A tyrosine lies in a loop on the molybdopterin synthase sulfur carrier subunit from Planctomycetes of the order Planctomycetales, offering a binder both an aromatic ring to lean on and polar groups for hydrogen bonds. Around it are small nonpolar residues, a glutamate, a phenylalanine and the proline-rich approach to the C-terminus. The binder considered here is a nanobody directed at this surface. All structures and binding effects described below are computed, and none has been measured.

Target sequence: MNVEVKLFAVAKQLSGTESISVELPADATVEELREAISEQHAELRDITARAMIAINAEYVNNKASVPADSEIALIPPVSGG

Starting nanobody: DVQLVESGGGVVQPGGSLRLSCVASGYTESLNEMGWYRQAPGKEREKVAHILIYGLANYADSAKGRFTISRDESKNTVYLQMNSLRPEDTAAYYCRATNYPGDVEYWGQGTLVTVSS

Folding the sequences together gives this model.
Amino acid sequence: MNVEVKLFAVAKQLSGTESISVELPADATVEELREAISEQHAELRDITARAMIAINAEYVNNKASVPADSEIALIPPVSGG
Amino acid sequence: DVQLVESGGGVVQPGGSLRLSCVASGYTESLNEMGWYRQAPGKEREKVAHILIYGLANYADSAKGRFTISRDESKNTVYLQMNSLRPEDTAAYYCRATNYPGDVEYWGQGTLVTVSS
């Protein structure tokens, strides 16, 4: 399946776009999503390891499943202040 | 430590509006989620809305279309605009903040909203 991942802050800057398309197997986990982002969009590899994933505006852990047709966001860590 | 202070509660007539504010102070650099919960007498506390950093918002069904959550990251402040208020919205409203799922949760003392004629 293909999912759209919204990008913010440094991730948006590194990719040059507001979102990316990521190909996943059916029933993929969030951990597998992170791996797919790193493989398919190498410019995001480092930030994806440190970023949080939100699905439908809820933070999820790496074991959560990625639903089809969900809103997915890659949320980089906030810089100190 | 993080401290949360709510304001903006009060008494309004049905159909009225209120805007709640919650100001976070202390060590606030990594508050990735802030939100509003409410508890009416005799009921369990329930989520009203939450907002993540960068403005991604999630609403309970009871709030959709009437309430709007927003966030001013420069002031570590979250707002809840409540329109078309009903007597069923009468509750103590609590601000919640956390950094990550399963991390420490911070709660305010609450602000009372009463909707009655």
């Amino acid at each position: 399946m293909n999912v759209e991942v919204k990008l913010f802050a440094v991730a948006k800057q590194l990719s040059g776009t507001e979102s990316i398309s990521v190909e996943l197997p059916a029933d993929a986990t969030v951990e597998e999503l992170r791996e797919a982002i790193s493989e398919q969009h190498a410019e995001l590899r480092d930030i994806t390891a440190r970023a949080m994933i939100a699905i439908n505006a809820e933070y999820v852990n790496n074991k959560a499943s990625v639903p089809a047709d969900s809103e997915i966001a890659l949320i980089p860590p906030v810089s100190g202040g | 430590d993080v401290q949360l202070v709510e304001s903006g509660g009060g008494v309004v007539q049905p159909g009225g509006s209120l805007r709640l504010s919650c100001v976070a102070s202390g060590y606030t650099e990594s508050l990735n989620e802030m939100g509003w919960y409410r508890q009416a007498p005799g009921k369990e506390r329930e989520k009203v809305a939450h907002i993540l950093i960068y403005g991604l918002a999630n609403y309970a069904d009871s709030a959709k279309g009437r309430f709007t959550i927003s966030r001013d990251e420069s002031k570590n402040t979250v707002y809840l605009q409540m329109n078309s208020l009903r007597p069923e919205d009468t509750a103590a409203y609590y601000c919640r903040a956390t950094n990550y799922p399963g991390d420490v949760e911070y709660w305010g003392q609450g602000t009372l909203v009463t909707v009655s004629s």

Residues are numbered sequentially along each chain, not by an antibody scheme, and every substitution is in the nanobody. At the start, binder Asn32 in CDR1 and Pro101 in CDR3 rest on that tyrosine, target Tyr59. CDR2 makes most of the other contacts, reaching target Phe8, Ala9, Asn56 to Tyr59, Ile75 and Val78. Each mutant is made from the best design so far and compared with it.

## Ile53Leu

Ile53Leu, in CDR2, is predicted to boost binding. Isoleucine touches only target Val78, whereas leucine also reaches Ile75, and its backbone hydrogen bonds to target Tyr59. Moving the side-chain branch one carbon outward probably lets the same nonpolar bulk settle better between these residues. Leu53 is carried forward.

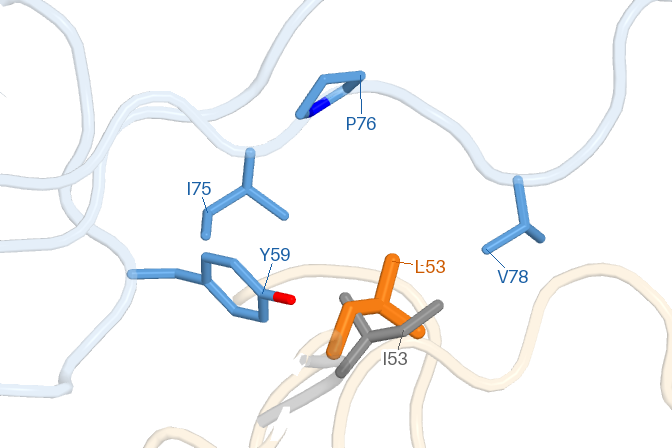
Ile53Leu beside target Tyr59, Ile75, Pro76 and Val78, with the old side chain gray, the new one orange and target residues blue. Dashes in these pictures mark polar contacts in a single prediction; the text counts only contacts that most of the models share.

## Tyr54Gln

With Tyr54Gln in CDR2, predicted affinity falls sharply. The tyrosine lies against target Phe8, Ala9, Ile75 and Pro76 and hydrogen bonds to the Pro76 backbone. Glutamine keeps only Phe8 and Ile75, and binder residues 32 and 53 lose their backbone hydrogen bonds to target Tyr59. A flexible amide seems a poor replacement for a broad ring here.

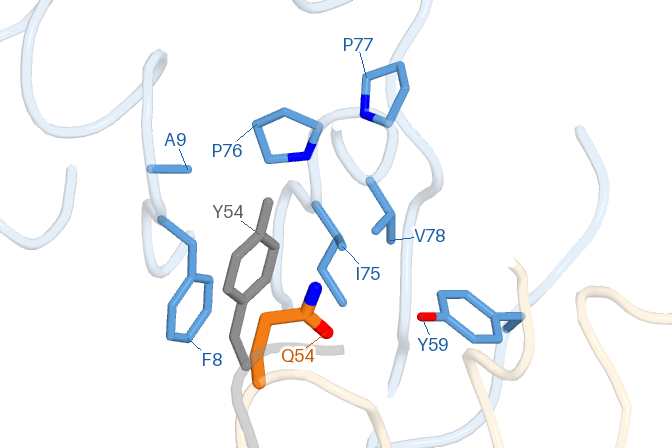
Tyr54Gln with target Phe8, Ala9, Tyr59 and Ile75 to Val78.

## Leu52His

Leu52His, also in CDR2, is predicted to be severely damaging. Leucine sits against target Ala57, Glu58 and Tyr59, but the mutant yields no reliable model of the complex, so its contacts cannot be compared. A flat, polar imidazole may be ill suited to the space that leucine fills.

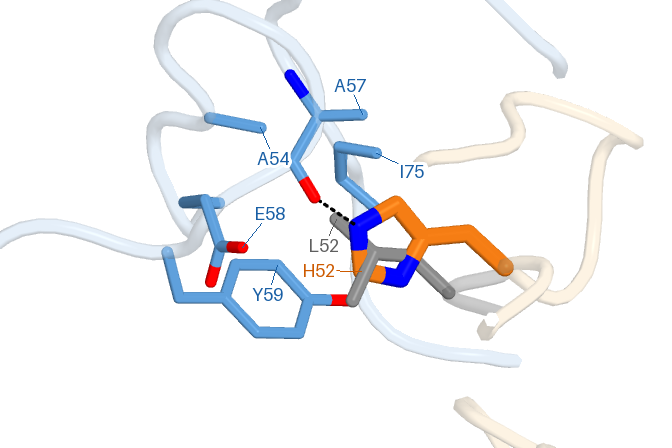
Leu52His with target Ala54, Ala57, Glu58, Tyr59 and Ile75.

## Leu52Lys + Tyr54Lys

The predicted effect of Leu52Lys + Tyr54Lys is strongly negative, and again the nanobody cannot be placed with confidence. Two side chains that cover largely nonpolar target surface become charged, and burying such charges is likely to be costly even with target Glu58 nearby. Their separate contributions cannot be told apart.

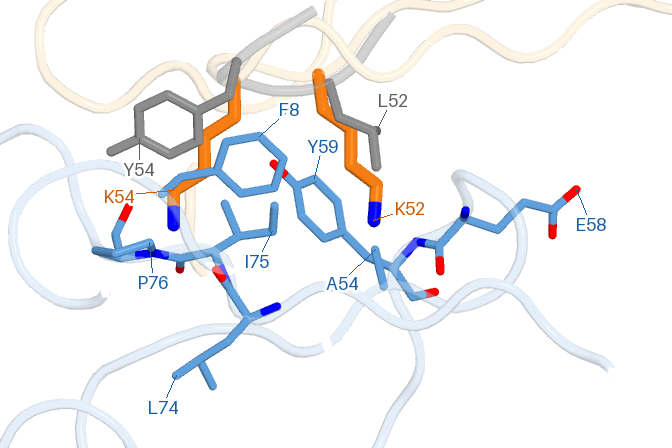
Leu52Lys + Tyr54Lys laid onto the earlier design's pose, with target Phe8, Ala54, Glu58, Tyr59, Ile75 and Pro76.

## Leu56Phe

Leu56Phe, in CDR2, is predicted to diminish binding. Leucine touches target Phe8, while phenylalanine leaves it for Ala54, Ala57, Glu71 and Ala73. Binder His50 also loses its packing against target Glu58. The ring finds more neighbors, but its bulk may disturb the seating of the loop, and Leu56 stays.

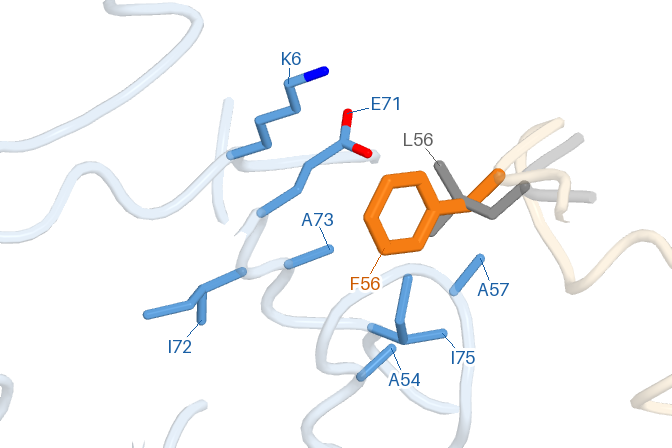
Leu56Phe with target Lys6, Ala54, Ala57, Glu71, Ala73 and Ile75.

## Asn58Lys

Predicted affinity rises with Asn58Lys in CDR2. Asparagine hydrogen bonds to target Glu58 and the backbone of target Asn56. Lysine instead lies along the glutamate and forms a salt bridge, taking over from binder Lys47 in the framework. Binder Ser30 gains contact with target Val78, and binder Tyr54 a hydrogen bond to the target Pro77 backbone, so charge pairing may be only part of the benefit. Lys58 joins Leu53 in the best design so far.

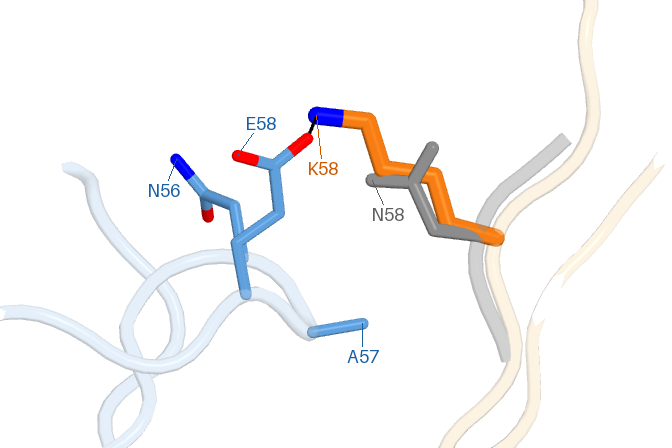
Asn58Lys with target Asn56, Ala57 and Glu58.

## Leu52Phe

Leu52Phe is computed to be unfavorable. The ring keeps leucine's contacts with target Ala57 and Tyr59 and adds Met52, Glu58 and Ile75. However, binder Asn32 loses its side-chain hydrogen bond and packing with target Tyr59, and binder Leu53 parts from target Ile75. The larger residue appears to gain its contacts at its neighbors' expense.

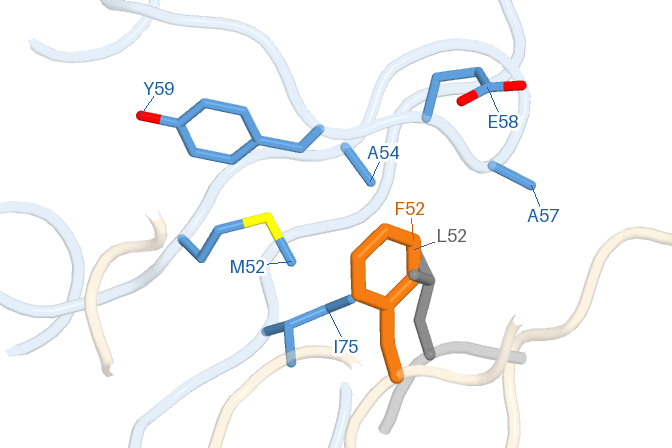
Leu52Phe with target Met52, Ala54, Ala57, Glu58, Tyr59 and Ile75.

## His50Tyr

For His50Tyr, at the start of CDR2, the predicted effect is negative. Both side chains hydrogen bond to the backbone of target Ala57, but tyrosine packs against that alanine instead of target Glu58. Binder Lys58 also loses its packing and salt bridge with the glutamate, suggesting that the smaller histidine leaves better room for this pairing.

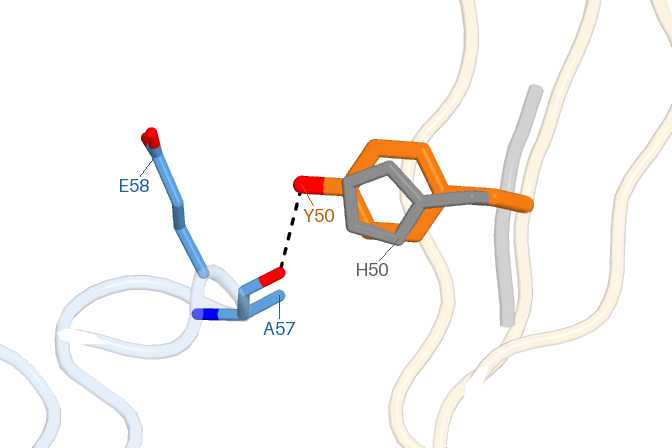
His50Tyr with target Ala57 and Glu58.

## Tyr54Val

Tyr54Val is predicted to diminish binding greatly. Valine still touches target Phe8 and Ile75, but gives up Ala9, Pro76 and Val78, along with the hydrogen bonds to the Pro76 and Pro77 backbone. Nonpolar valine thus retains the same partners as polar glutamine, which suggests that the tyrosine's shape and reach matter more than hydrophobicity alone.

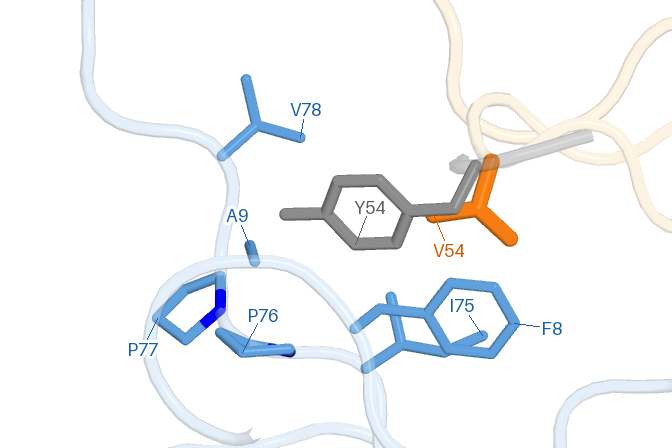
Tyr54Val with target Phe8, Ala9 and Ile75 to Val78.

## Tyr54Leu

Tyr54Leu is likewise computed to be highly unfavorable, and it gives no dependable binding geometry. Leucine is longer than valine, yet has neither a flat face for the patch around target Phe8 nor a hydroxyl for the backbone near Pro76. These mutants do not establish which of the two features matters more.

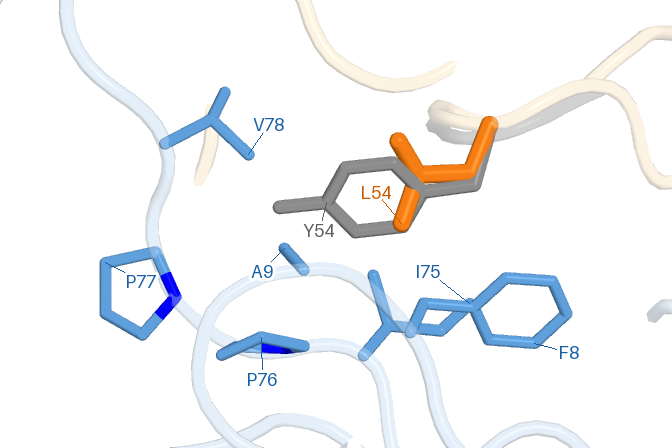
Tyr54Leu with target Phe8, Ala9 and Ile75 to Val78.

## Leu52Tyr

Predicted affinity falls steeply with Leu52Tyr. The tyrosine contacts target Ala54, Glu58 and Tyr59 and hydrogen bonds to the Tyr59 backbone, but loses Ala57. Binder Leu53 comes away from target Ile75, and binder Leu56 from target Phe8. As with phenylalanine, a ring here seems to displace neighboring contacts, and the new hydrogen bond does not compensate.

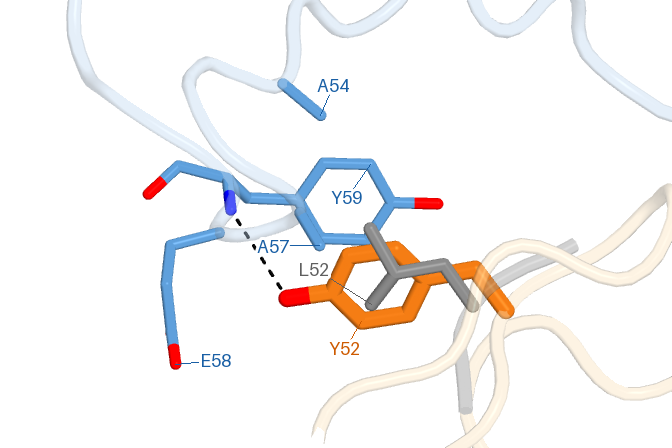
Leu52Tyr with target Ala54, Ala57, Glu58 and Tyr59.

## Asn32Leu

Asn32Leu, in CDR1, is predicted to be tolerated, with essentially no change in binding. Leucine keeps the packing against target Tyr59, adds Met52, and replaces the side-chain hydrogen bond to Tyr59 with one from its backbone. Binder Tyr54 and Tyr100 meanwhile lose hydrogen bonds to the target backbone. Gains and losses apparently cancel, and Asn32 is retained.

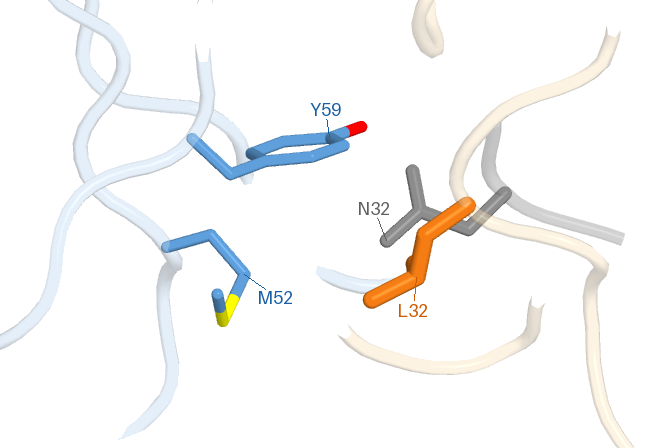
Asn32Leu with target Met52 and Tyr59.

## Ser30Asp

Ser30Asp, also in CDR1, leaves predicted affinity about the same. Serine touches target Val78, whereas aspartate has no lasting partner, and binder Tyr54 loses its hydrogen bond to the target Pro77 backbone. Neither interaction therefore seems essential. The substitution is not kept.

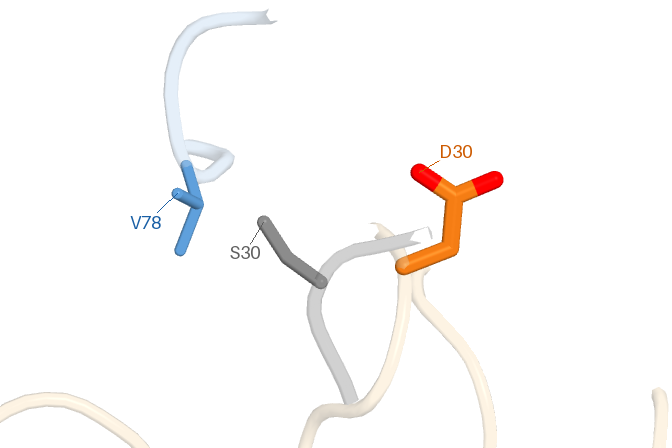
Ser30Asp with target Val78.

## Leu56Phe alongside Lys58

Leu56Phe, now in the design carrying Lys58, is predicted to be very damaging. This time the ring keeps target Phe8 and adds Lys6, Ala57, Glu71, Ala73 and Ile75. Side-chain or backbone hydrogen bonds from binder Asn32, Tyr54 and Tyr100 are lost, although Asn32 gains a backbone one. Because Phe8 contact survives, its loss cannot explain both results, and excess bulk is the likelier common cause.

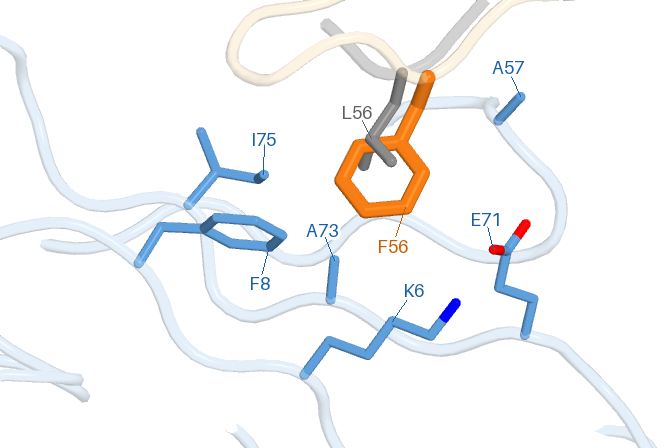
Leu56Phe with target Lys6, Phe8, Ala57, Glu71, Ala73 and Ile75.

## Glu29Phe

Glu29Phe, in CDR1, is predicted to be advantageous. Neither residue makes a persistent contact with the target, so direct interactions do not explain the gain. Nearby, binder Asn32 reaches target Met52 and now bonds to Tyr59 through its backbone, while binder Tyr54 and Tyr100 each lose a hydrogen bond. An indirect effect on the loop is possible. Phe29 is carried forward.

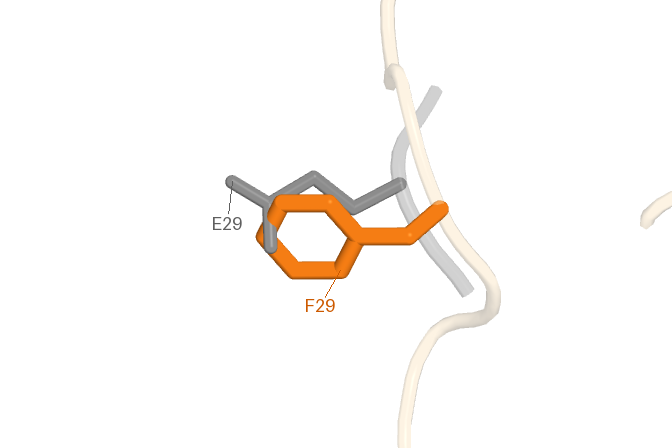
Glu29Phe, with no target residue close enough to be drawn.

## Ser30Gly + Lys58Asn

Ser30Gly + Lys58Asn is predicted to boost binding. Glycine gives up the contact with target Val78, and the restored asparagine exchanges the salt bridge to target Glu58 for a hydrogen bond to the target Asn56 backbone. Binder Phe29 now touches target Gly80, while binder Tyr100 packs against target Tyr59 and bonds to the Val60 backbone. Glycine may let CDR1 settle differently, but neither substitution can be credited alone. Both enter the best design so far.

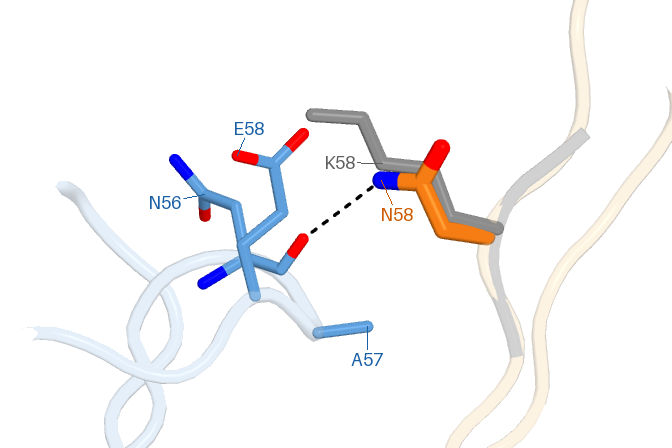
Lys58Asn with target Asn56, Ala57 and Glu58.

## Leu56Ile

With Leu56Ile, the predicted effect is strongly negative. Isoleucine keeps target Phe8 and adds Ala57 and Ile75, but binder Tyr100 loses its contacts with target Met52, Tyr59 and Val60. Since isoleucine is no larger than leucine, size cannot be the whole constraint here. Like phenylalanine, it may have a shape that shifts the nanobody on the target.

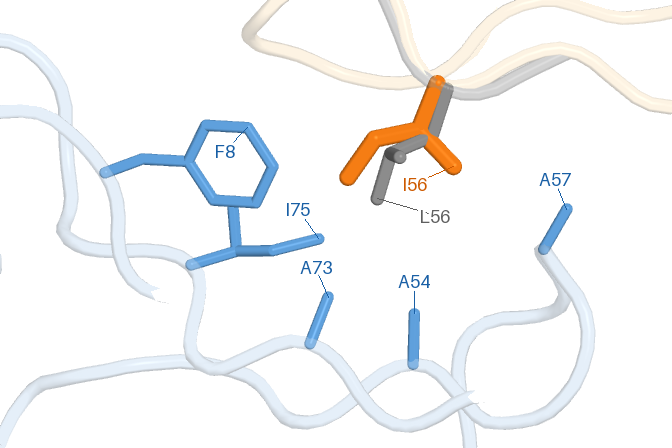
Leu56Ile with target Phe8, Ala54, Ala57, Ala73 and Ile75.

## What the target wants from a binder

The best design overall differs from the start by Glu29Phe + Ser30Gly + Ile53Leu, with position 58 back at asparagine. Its predicted binding is far better than that of the starting nanobody, and its interface is modelled with confidence.

Final nanobody: DVQLVESGGGVVQPGGSLRLSCVASGYTFGLNEMGWYRQAPGKEREKVAHILLYGLANYADSAKGRFTISRDESKNTVYLQMNSLRPEDTAAYYCRATNYPGDVEYWGQGTLVTVSS

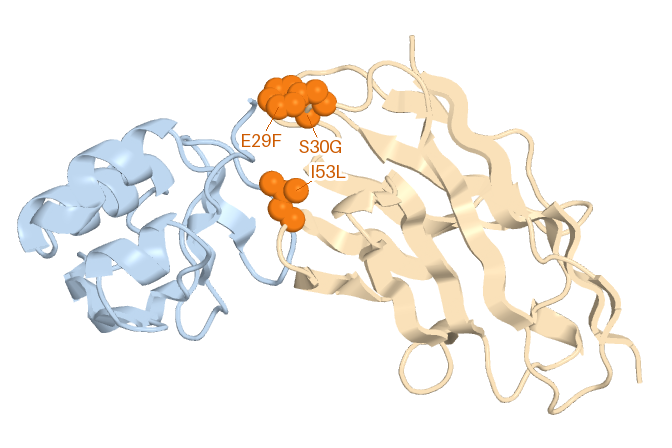
The whole final complex, with the target pale blue, the binder pale orange and side chains that differ from the start as orange spheres.

The predictions favor an interface built on CDR2. Binder position 54 calls for tyrosine, spanning target Phe8, Ala9, Ile75 and Pro76 and hydrogen bonding to the backbone. Leucine is preferred at binder position 52, against target Ala57 to Tyr59; at 53, against Ile75 and Val78; and at 56, against Phe8. Histidine suits binder position 50, beside target Ala57 and Glu58, and binder Tyr100 in CDR3 covers target Met52 and Tyr59.

The margins allow more variety. Binder position 32 accepts asparagine or leucine, and 58 takes lysine or asparagine depending on context, so a salt bridge to target Glu58 appears optional. In CDR1, the predictions favor Phe29 with Gly30, the ring ultimately resting on target Ser79 and Gly80.

They argue against replacing binder Tyr54 with a smaller side chain, placing rings at 52, using phenylalanine or isoleucine at 56, enlarging His50 to tyrosine, or charging 52 and 54 together. On this surface, extra contacts from one residue often come with lower predicted affinity when contacts elsewhere are lost.